# Tuning an antibody Fv against a Micrococcales ABM domain-containing protein

Target sequence: MPQPDVTVVRVVPQPGRTEAVLAVMREVVPIIHEEDGNLLYTVNVEANGDIWFVEKWASREHADRHGRESSVIPILVERTTHLMQGPPEIHSLVPVPIGGAKGAL

Starting Fv: VH: QVQLVESGGGLVKPGGSLRLSCVSSGFTERPKYLSWVRQAPGGGLEWVANIEYRYNIIYYVDSVKGRFTSSRDNTKNSLFLQLNSLRAEDTGIYYCTRTSDNTTNWGQGTLVTVSS VL: DVVLTQSPLSLPVILGQPASISCRSSQSLLRSNGNTYLNWFQQRPGQSPRRLIYKVSNRDSGVPERFSGSGSGTDFTLEISRVEAEDVGIYYCMQGLAMISTFGQGTKVEIK

The target is an ABM domain-containing protein from Micrococcales. The site combines a loop and strand running from Met84 to Ser92 with neighbouring strands and a helical flank bearing Asp64, Gly67, Ile73, Val77 and Thr81. VH faces the helices and the Pro87 to Ile90 stretch, while VL reaches Met84, Glu89 and Val12. Numbering is sequential along each chain.

However plausible they look, all structures and binding effects here are computed, and none is measured. Each candidate is built on the baseline, the best design so far, and compared with it.

## CDR-H2 and the surrounding loops

Two changes are made to the starting binder: VH Y55D and Y59R. The predicted outcome for binding is a steep decline. Originally, Tyr55 lies against target Gly67, Ile73 and Ile90, and Tyr59 against Thr81 and Pro87. The candidate has no reliable bound model, plausibly because charged groups pay to shed water against such a largely nonpolar surface.

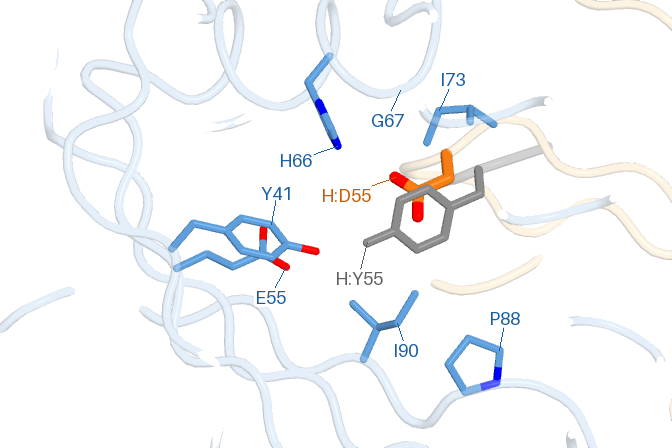
VH Y55D near target Gly67, Ile73 and Ile90, with the old side chain gray, the new one orange and target residues blue. Only one of the repeated predictions is pictured each time, with dashes for its possible hydrogen bonds; the text counts only contacts that most of the models share.

In the VH K32L, VL Y37N variant, predicted recognition is poorer. Lys32 hydrogen-bonds to the backbone of target Ile90, whereas leucine can only lean on that residue. VL Tyr37 grazes target Glu89, and asparagine makes no lasting contact. VH Arg30 gains a hydrogen bond to target Ser92, apparently too little to compensate.

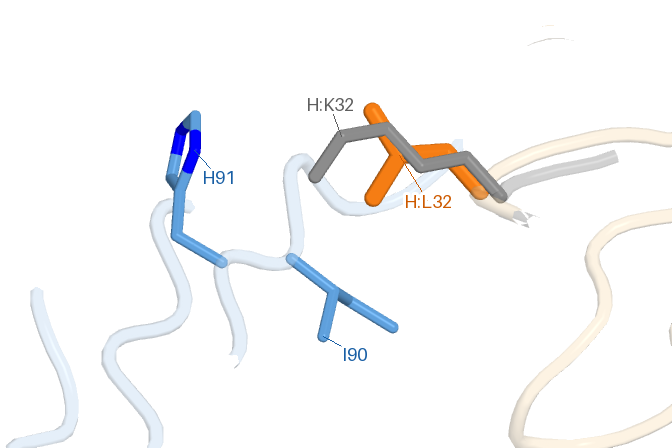
VH K32L beside target Ile90 and His91.

With VH R54Y and Y55S, the Fv is expected to bind much worse. Arg54 normally touches target Thr7 and Ile90 and forms a salt bridge with Glu55. The pair removes that charge along with the Tyr55 ring, and no dependable pose emerges to show which matters more.

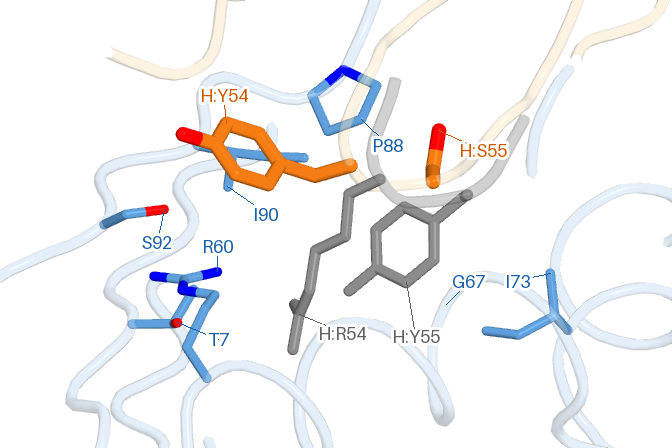
VH R54Y and Y55S laid onto the earlier design's pose, near target Thr7, Gly67, Ile73 and Ile90.

Variant VH I57P, VL Y37N is predicted to be strongly affinity-lowering. Baseline Ile57 rests on target Val77 and Pro88, but this candidate cannot be placed with confidence. Proline restricts the backbone and may distort CDR-H2, although losing the light touch of VL Tyr37 could contribute.

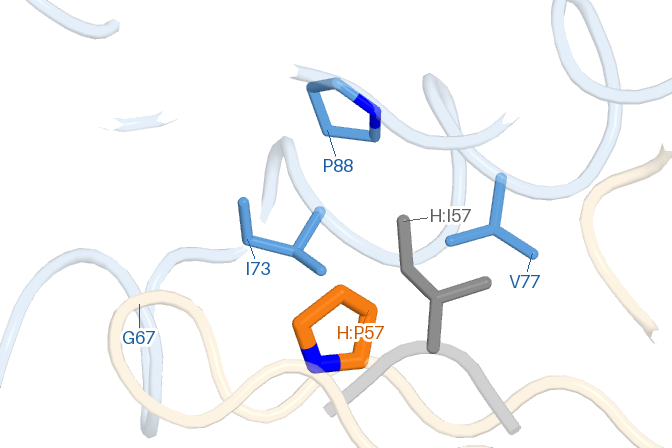
VH I57P near target Ile73, Val77 and Pro88.

The next substitutions are VH E52Q and Y59S. The computed outcome is a sharp drop in binding. Glu52 sits against target Pro88 and Ile90. Glutamine keeps its size, while serine removes the whole Tyr59 ring from Thr81 and Pro87. That seems the bigger disruption, but the pose is too uncertain to confirm it.

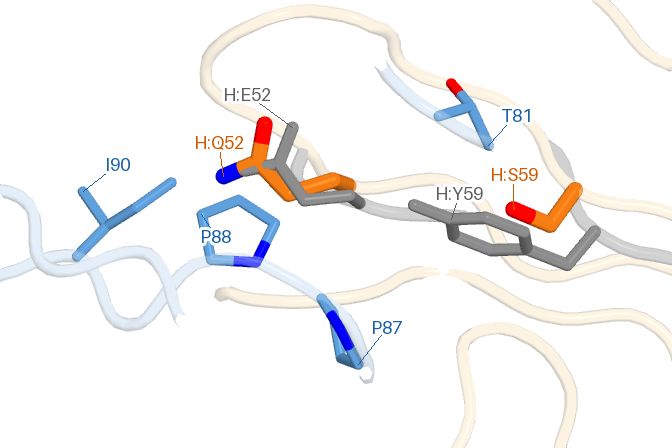
VH E52Q and Y59S with target Thr81, Pro87, Pro88 and Ile90.

## CDR-H3 and the contacts around target Pro87

In the VH N102R variant, predicted recognition is essentially intact. Neither asparagine nor arginine at this CDR-H3 position touches the target consistently, so the added charge appears to have no partner. The starting design remains the baseline.

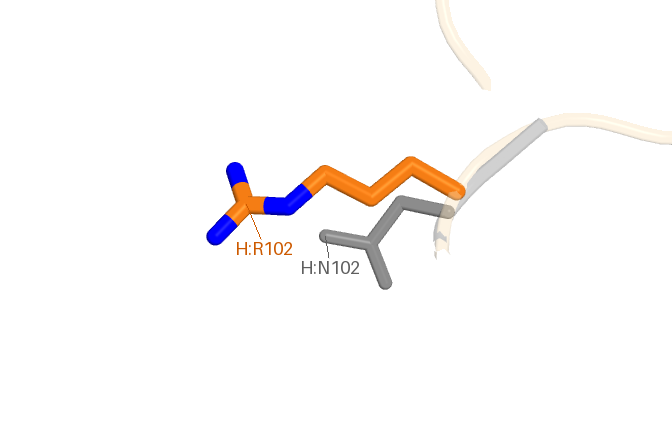
VH N102R, with no target residue close enough to be drawn.

With VH Y59M alone, the Fv is expected to bind worse. Methionine keeps the contact with target Thr81 but loses Pro87, and VL Met99 slips off target Met84. Aromatic faces pack well on proline rings, and a flexible chain seems a poor substitute even though it is hydrophobic.

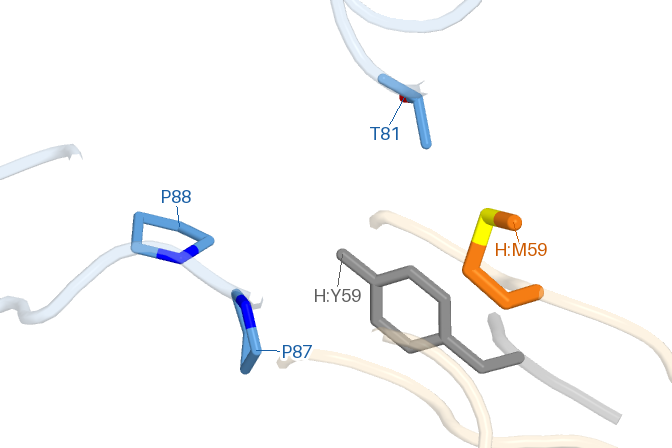
VH Y59M near target Thr81, Pro87 and Pro88.

Variant VL L97I is modelled as affinity-preserving. Leucine skims target Gln85 and Gly86, and isoleucine skims those and Pro87, as befits a position on the rim. A new hydrogen bond from VH Arg54 to target Thr7 brings no clear benefit, and the substitution is not kept.

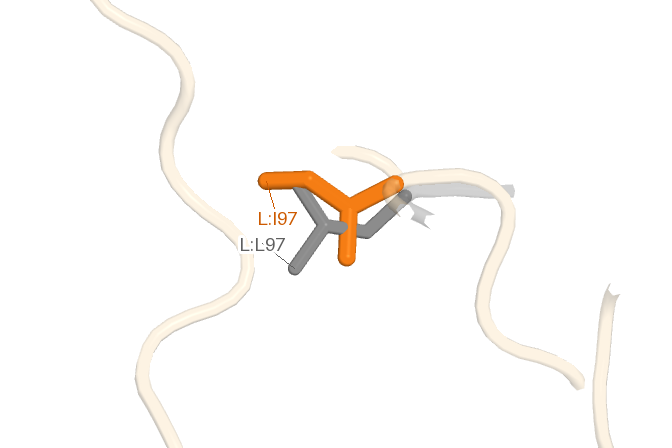
VL L97I, with no target residue near enough to appear.

## The nonpolar stretch from target Met84 to Ile90

Two changes are made to VH: E52L and N102R. The predicted outcome for binding is an improvement. Leucine covers target Pro88 and Ile90 as glutamate did, but without pressing a charge against nonpolar side chains. VH Ile57 gains target Ile73, while VL Arg31 loses its salt bridge to Glu89. Arg102 still has no steady contact and was neutral alone, so E52L is the likely cause. Both enter the new baseline.

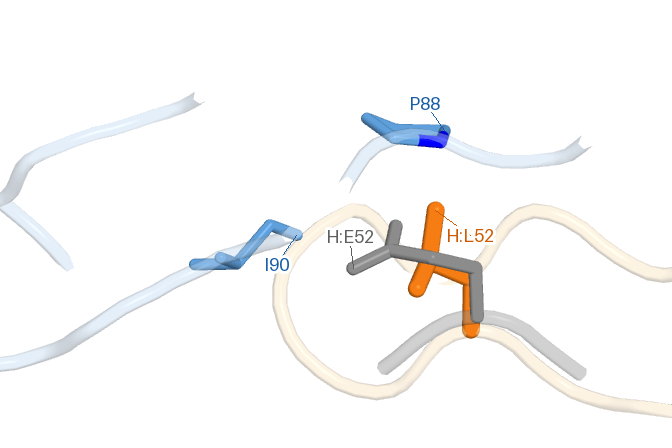
VH E52L against target Pro88 and Ile90.

In the VL N33P, M99W variant, predicted recognition is about the same. Baseline Met99 now touches only target Gly86 and Pro87. Tryptophan adds Thr81, Met84 and Pro88, and hydrogen-bonds to the Thr81 backbone. Proline, however, forfeits the hydrogen bond from Asn33 to target Glu89. Elsewhere, VL Ser32 bonds to target Arg10 and VH Ile57 leaves Ile73. Gains and losses may cancel, and neither substitution is kept.

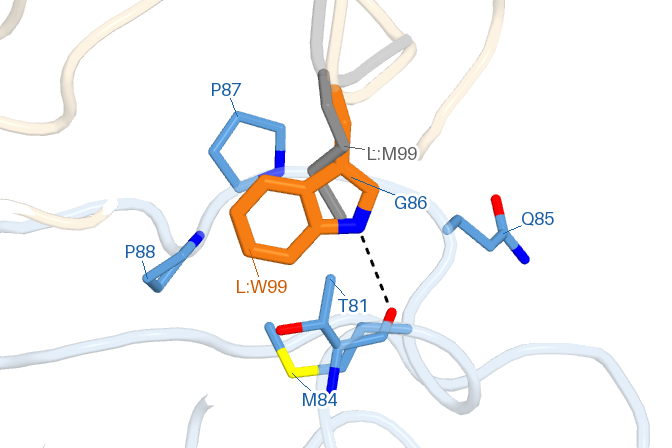
VL M99W along target Thr81 and Met84 to Pro88.

With VH L52F, the Fv is expected to bind far worse. Phenylalanine keeps target Pro88 but trades Ile90 for Pro87, which VH Tyr33 then loses. VH Tyr59 regains target Thr81 to no avail. The ring is probably too bulky for a space that leucine fits.

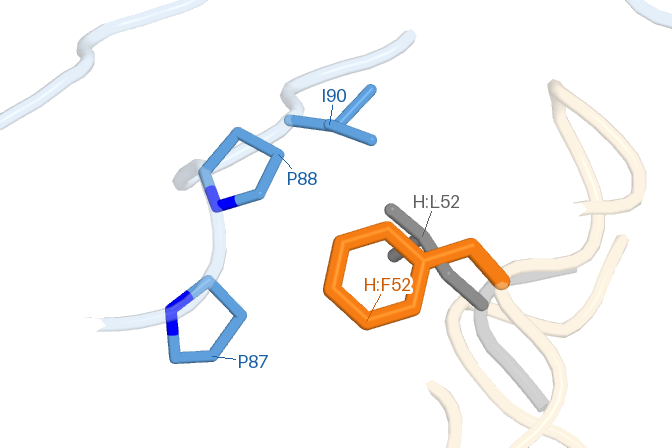
VH L52F with target Pro87, Pro88 and Ile90.

Variant VH Y55I, VL L97Q is predicted to be affinity-preserving. Isoleucine holds target Ile73 and Ile90 but gives up Gly67, and Gln97 skims the same loop as leucine. VH Asn56 makes a backbone hydrogen bond with target Gly67 and touches Arg68, VH Arg54 meets Ala63, and VH Leu52 loses Ile90. Position 55 thus seems able to manage without a ring if its neighbours adjust. The baseline stands.

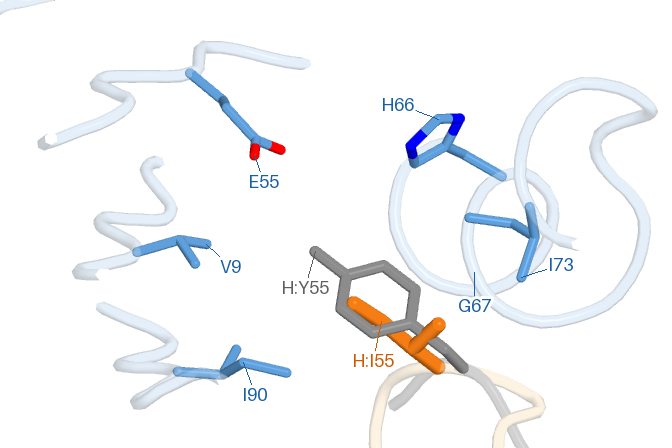
VH Y55I near target Gly67, Ile73 and Ile90.

A single change is made in CDR-L3: VL M99F. The computed outcome is better binding. Phenylalanine keeps methionine's contacts with target Gly86 and Pro87 and extends to Thr81 and Met84. A broad, rigid ring probably covers this loop more fully, much as tryptophan did, and this time VL Asn33 is left in place. Phe99 joins the baseline.

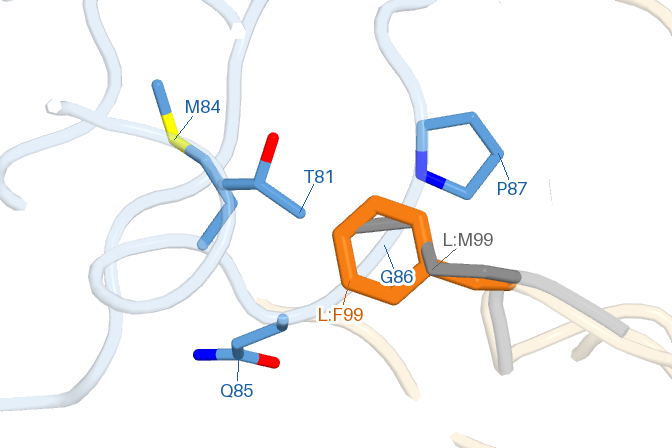
VL M99F against target Thr81, Met84, Gly86 and Pro87.

## The helical flank and the edges of the site

In the VH R54L, Y59F variant, predicted recognition is much poorer. Leu54 retains target Ile90 but loses Thr7 and the Glu55 salt bridge. Phe59 leaves target Pro87 and only grazes Thr81. VL Phe99 also loses target Met84, while VH Tyr33 regains a hydrogen bond to the Pro88 backbone. Either substitution could be responsible: leucine offers nearby acidic residues no partner, and phenylalanine may sit differently without tyrosine's hydroxyl.

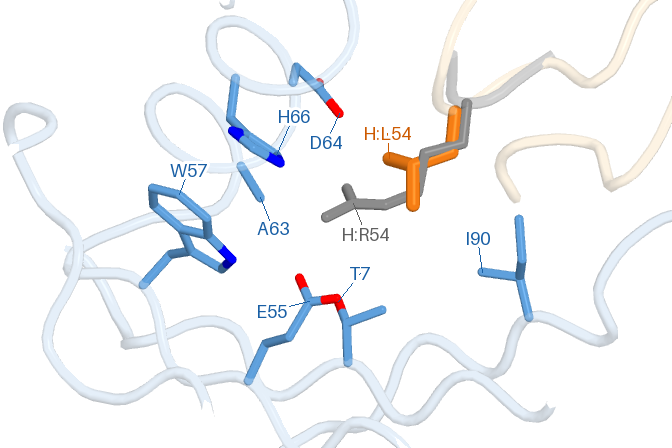
VH R54L near target Thr7, Glu55, Asp64 and Ile90.

With VH R30K and R54Q, the Fv is expected to bind better. Lys30 keeps the salt bridge to target Asp64 and no longer presses on Arg60, though the like charges stay close. Gln54 gives up target Thr7 and Glu55, keeps Ile90 and hydrogen-bonds to Asp64, so the Glu55 salt bridge appears dispensable. VH Tyr55 adds target Pro88, and VL Phe99 adds Gln85. Less positive charge crowded near Arg60 may help, but the two effects cannot be separated. Both are carried forward.

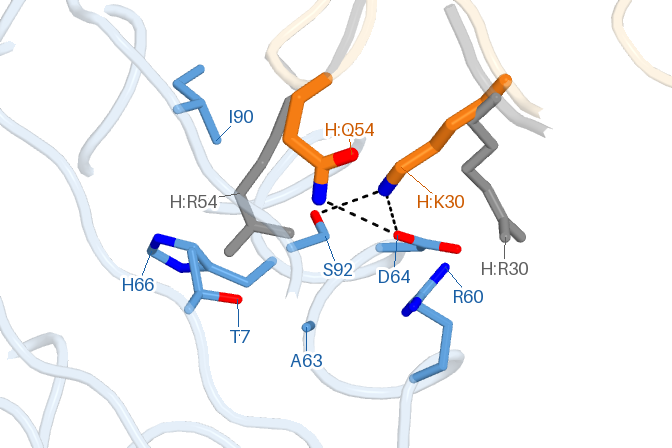
VH R30K and R54Q near target Arg60, Asp64 and Ile90.

Variant VH Y59I is modelled as strongly affinity-lowering. Isoleucine loses tyrosine's contact with target Pro87 and scarcely reaches Thr81. VH Tyr55 also lets go of target Pro88, and VL Phe99 of Gln85. As with methionine, hydrophobicity alone seems unable to replace tyrosine's shape and reach.

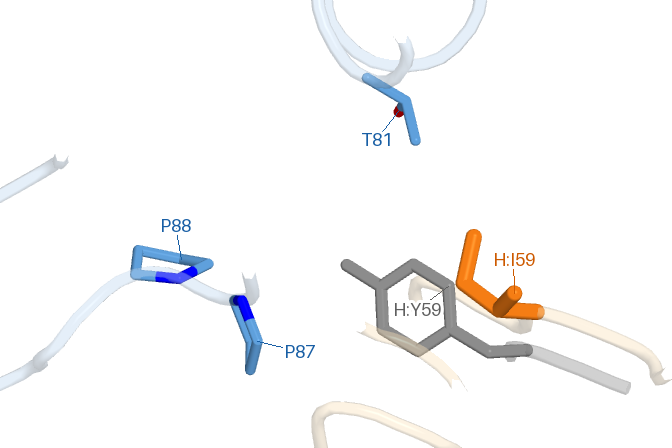
VH Y59I near target Thr81, Pro87 and Pro88.

Changes are made to both chains: VH Y59K and VL S32L. The predicted outcome for binding is a large decline. Lysine puts a charge where tyrosine covered target Pro87, and leucine cannot make the baseline's hydrogen bond from Ser32 to target Asp50. No trustworthy pose results, though the other position 59 variants suggest that Y59K could be enough to explain it.

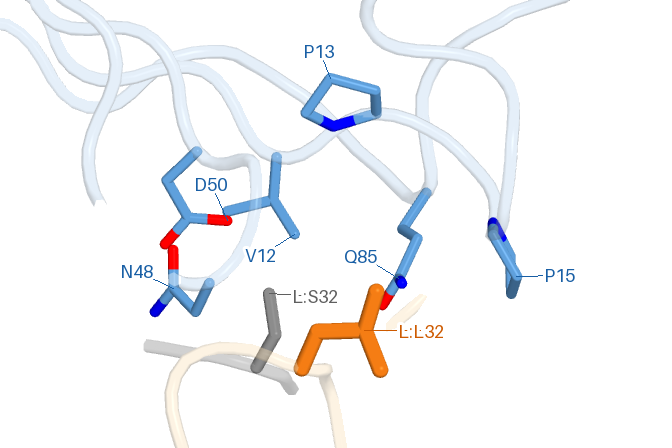
VL S32L near target Val12, Asn48 and Asp50.

In the VH Y55V, I57E variant, predicted recognition is far poorer. Baseline Tyr55 spans target Gly67, Ile73, Pro88 and Ile90, and Ile57 covers Ile73 and Val77. The candidate's placement is unresolved. Since isoleucine was tolerated at 55, a carboxylate facing the nonpolar helix is the stronger suspect, although valine may also be too short.

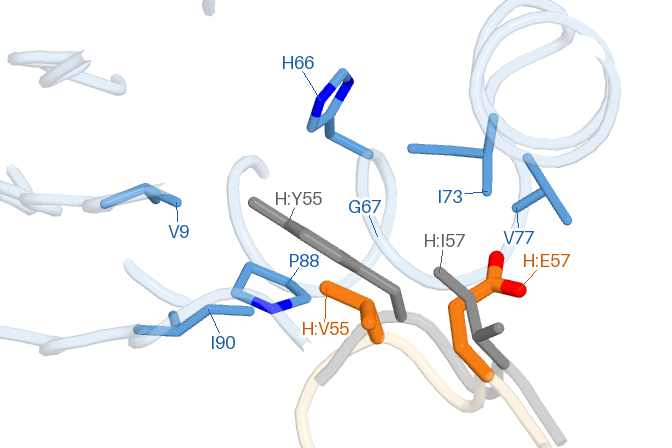
VH Y55V and I57E near target Gly67, Ile73, Val77, Pro88 and Ile90.

## The resulting Fv and what the target favors

The best design carries VH R30K, E52L, R54Q and N102R, with VL M99F. It is predicted to bind far better than the starting Fv, and its interface is modelled with confidence.

Final Fv: VH: QVQLVESGGGLVKPGGSLRLSCVSSGFTEKPKYLSWVRQAPGGGLEWVANILYQYNIIYYVDSVKGRFTSSRDNTKNSLFLQLNSLRAEDTGIYYCTRTSDRTTNWGQGTLVTVSS VL: DVVLTQSPLSLPVILGQPASISCRSSQSLLRSNGNTYLNWFQQRPGQSPRRLIYKVSNRDSGVPERFSGSGSGTDFTLEISRVEAEDVGIYYCMQGLAFISTFGQGTKVEIK

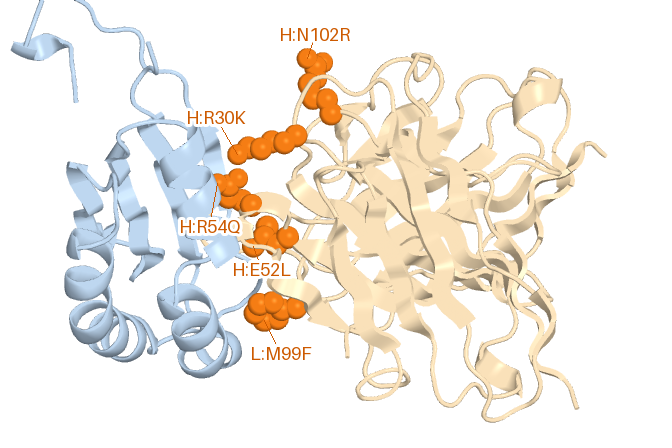
The whole final complex, with the target pale blue, the binder pale orange and the side chains that differ from the start as orange spheres.

The predictions favor a close-fitting, uncharged cover over target Pro87, Pro88, Ile90 and the adjoining helix. That means leucine at VH 52, tyrosine or possibly isoleucine at VH 55, isoleucine at VH 57 and phenylalanine at VL 99. VH Tyr33 and Tyr59 rest on Pro87, and every candidate that replaces Tyr59 has weaker predicted binding.

Around this core, they favor polar partners: VH Lys30 and Gln54 for target Asp64, VH Lys32 for the Ile90 backbone, and VL Ser32 and Asn33 for Asp50 and Glu89. These assignments are less certain, because none of these positions is changed alone. VH 102 and VL 97 appear to matter little.

The predictions argue against charges on the nonpolar patch, a bulky ring at VH 52 and any replacement of VH Tyr59. More tentatively, they also disfavor proline at VH 57 and small side chains at VH 55.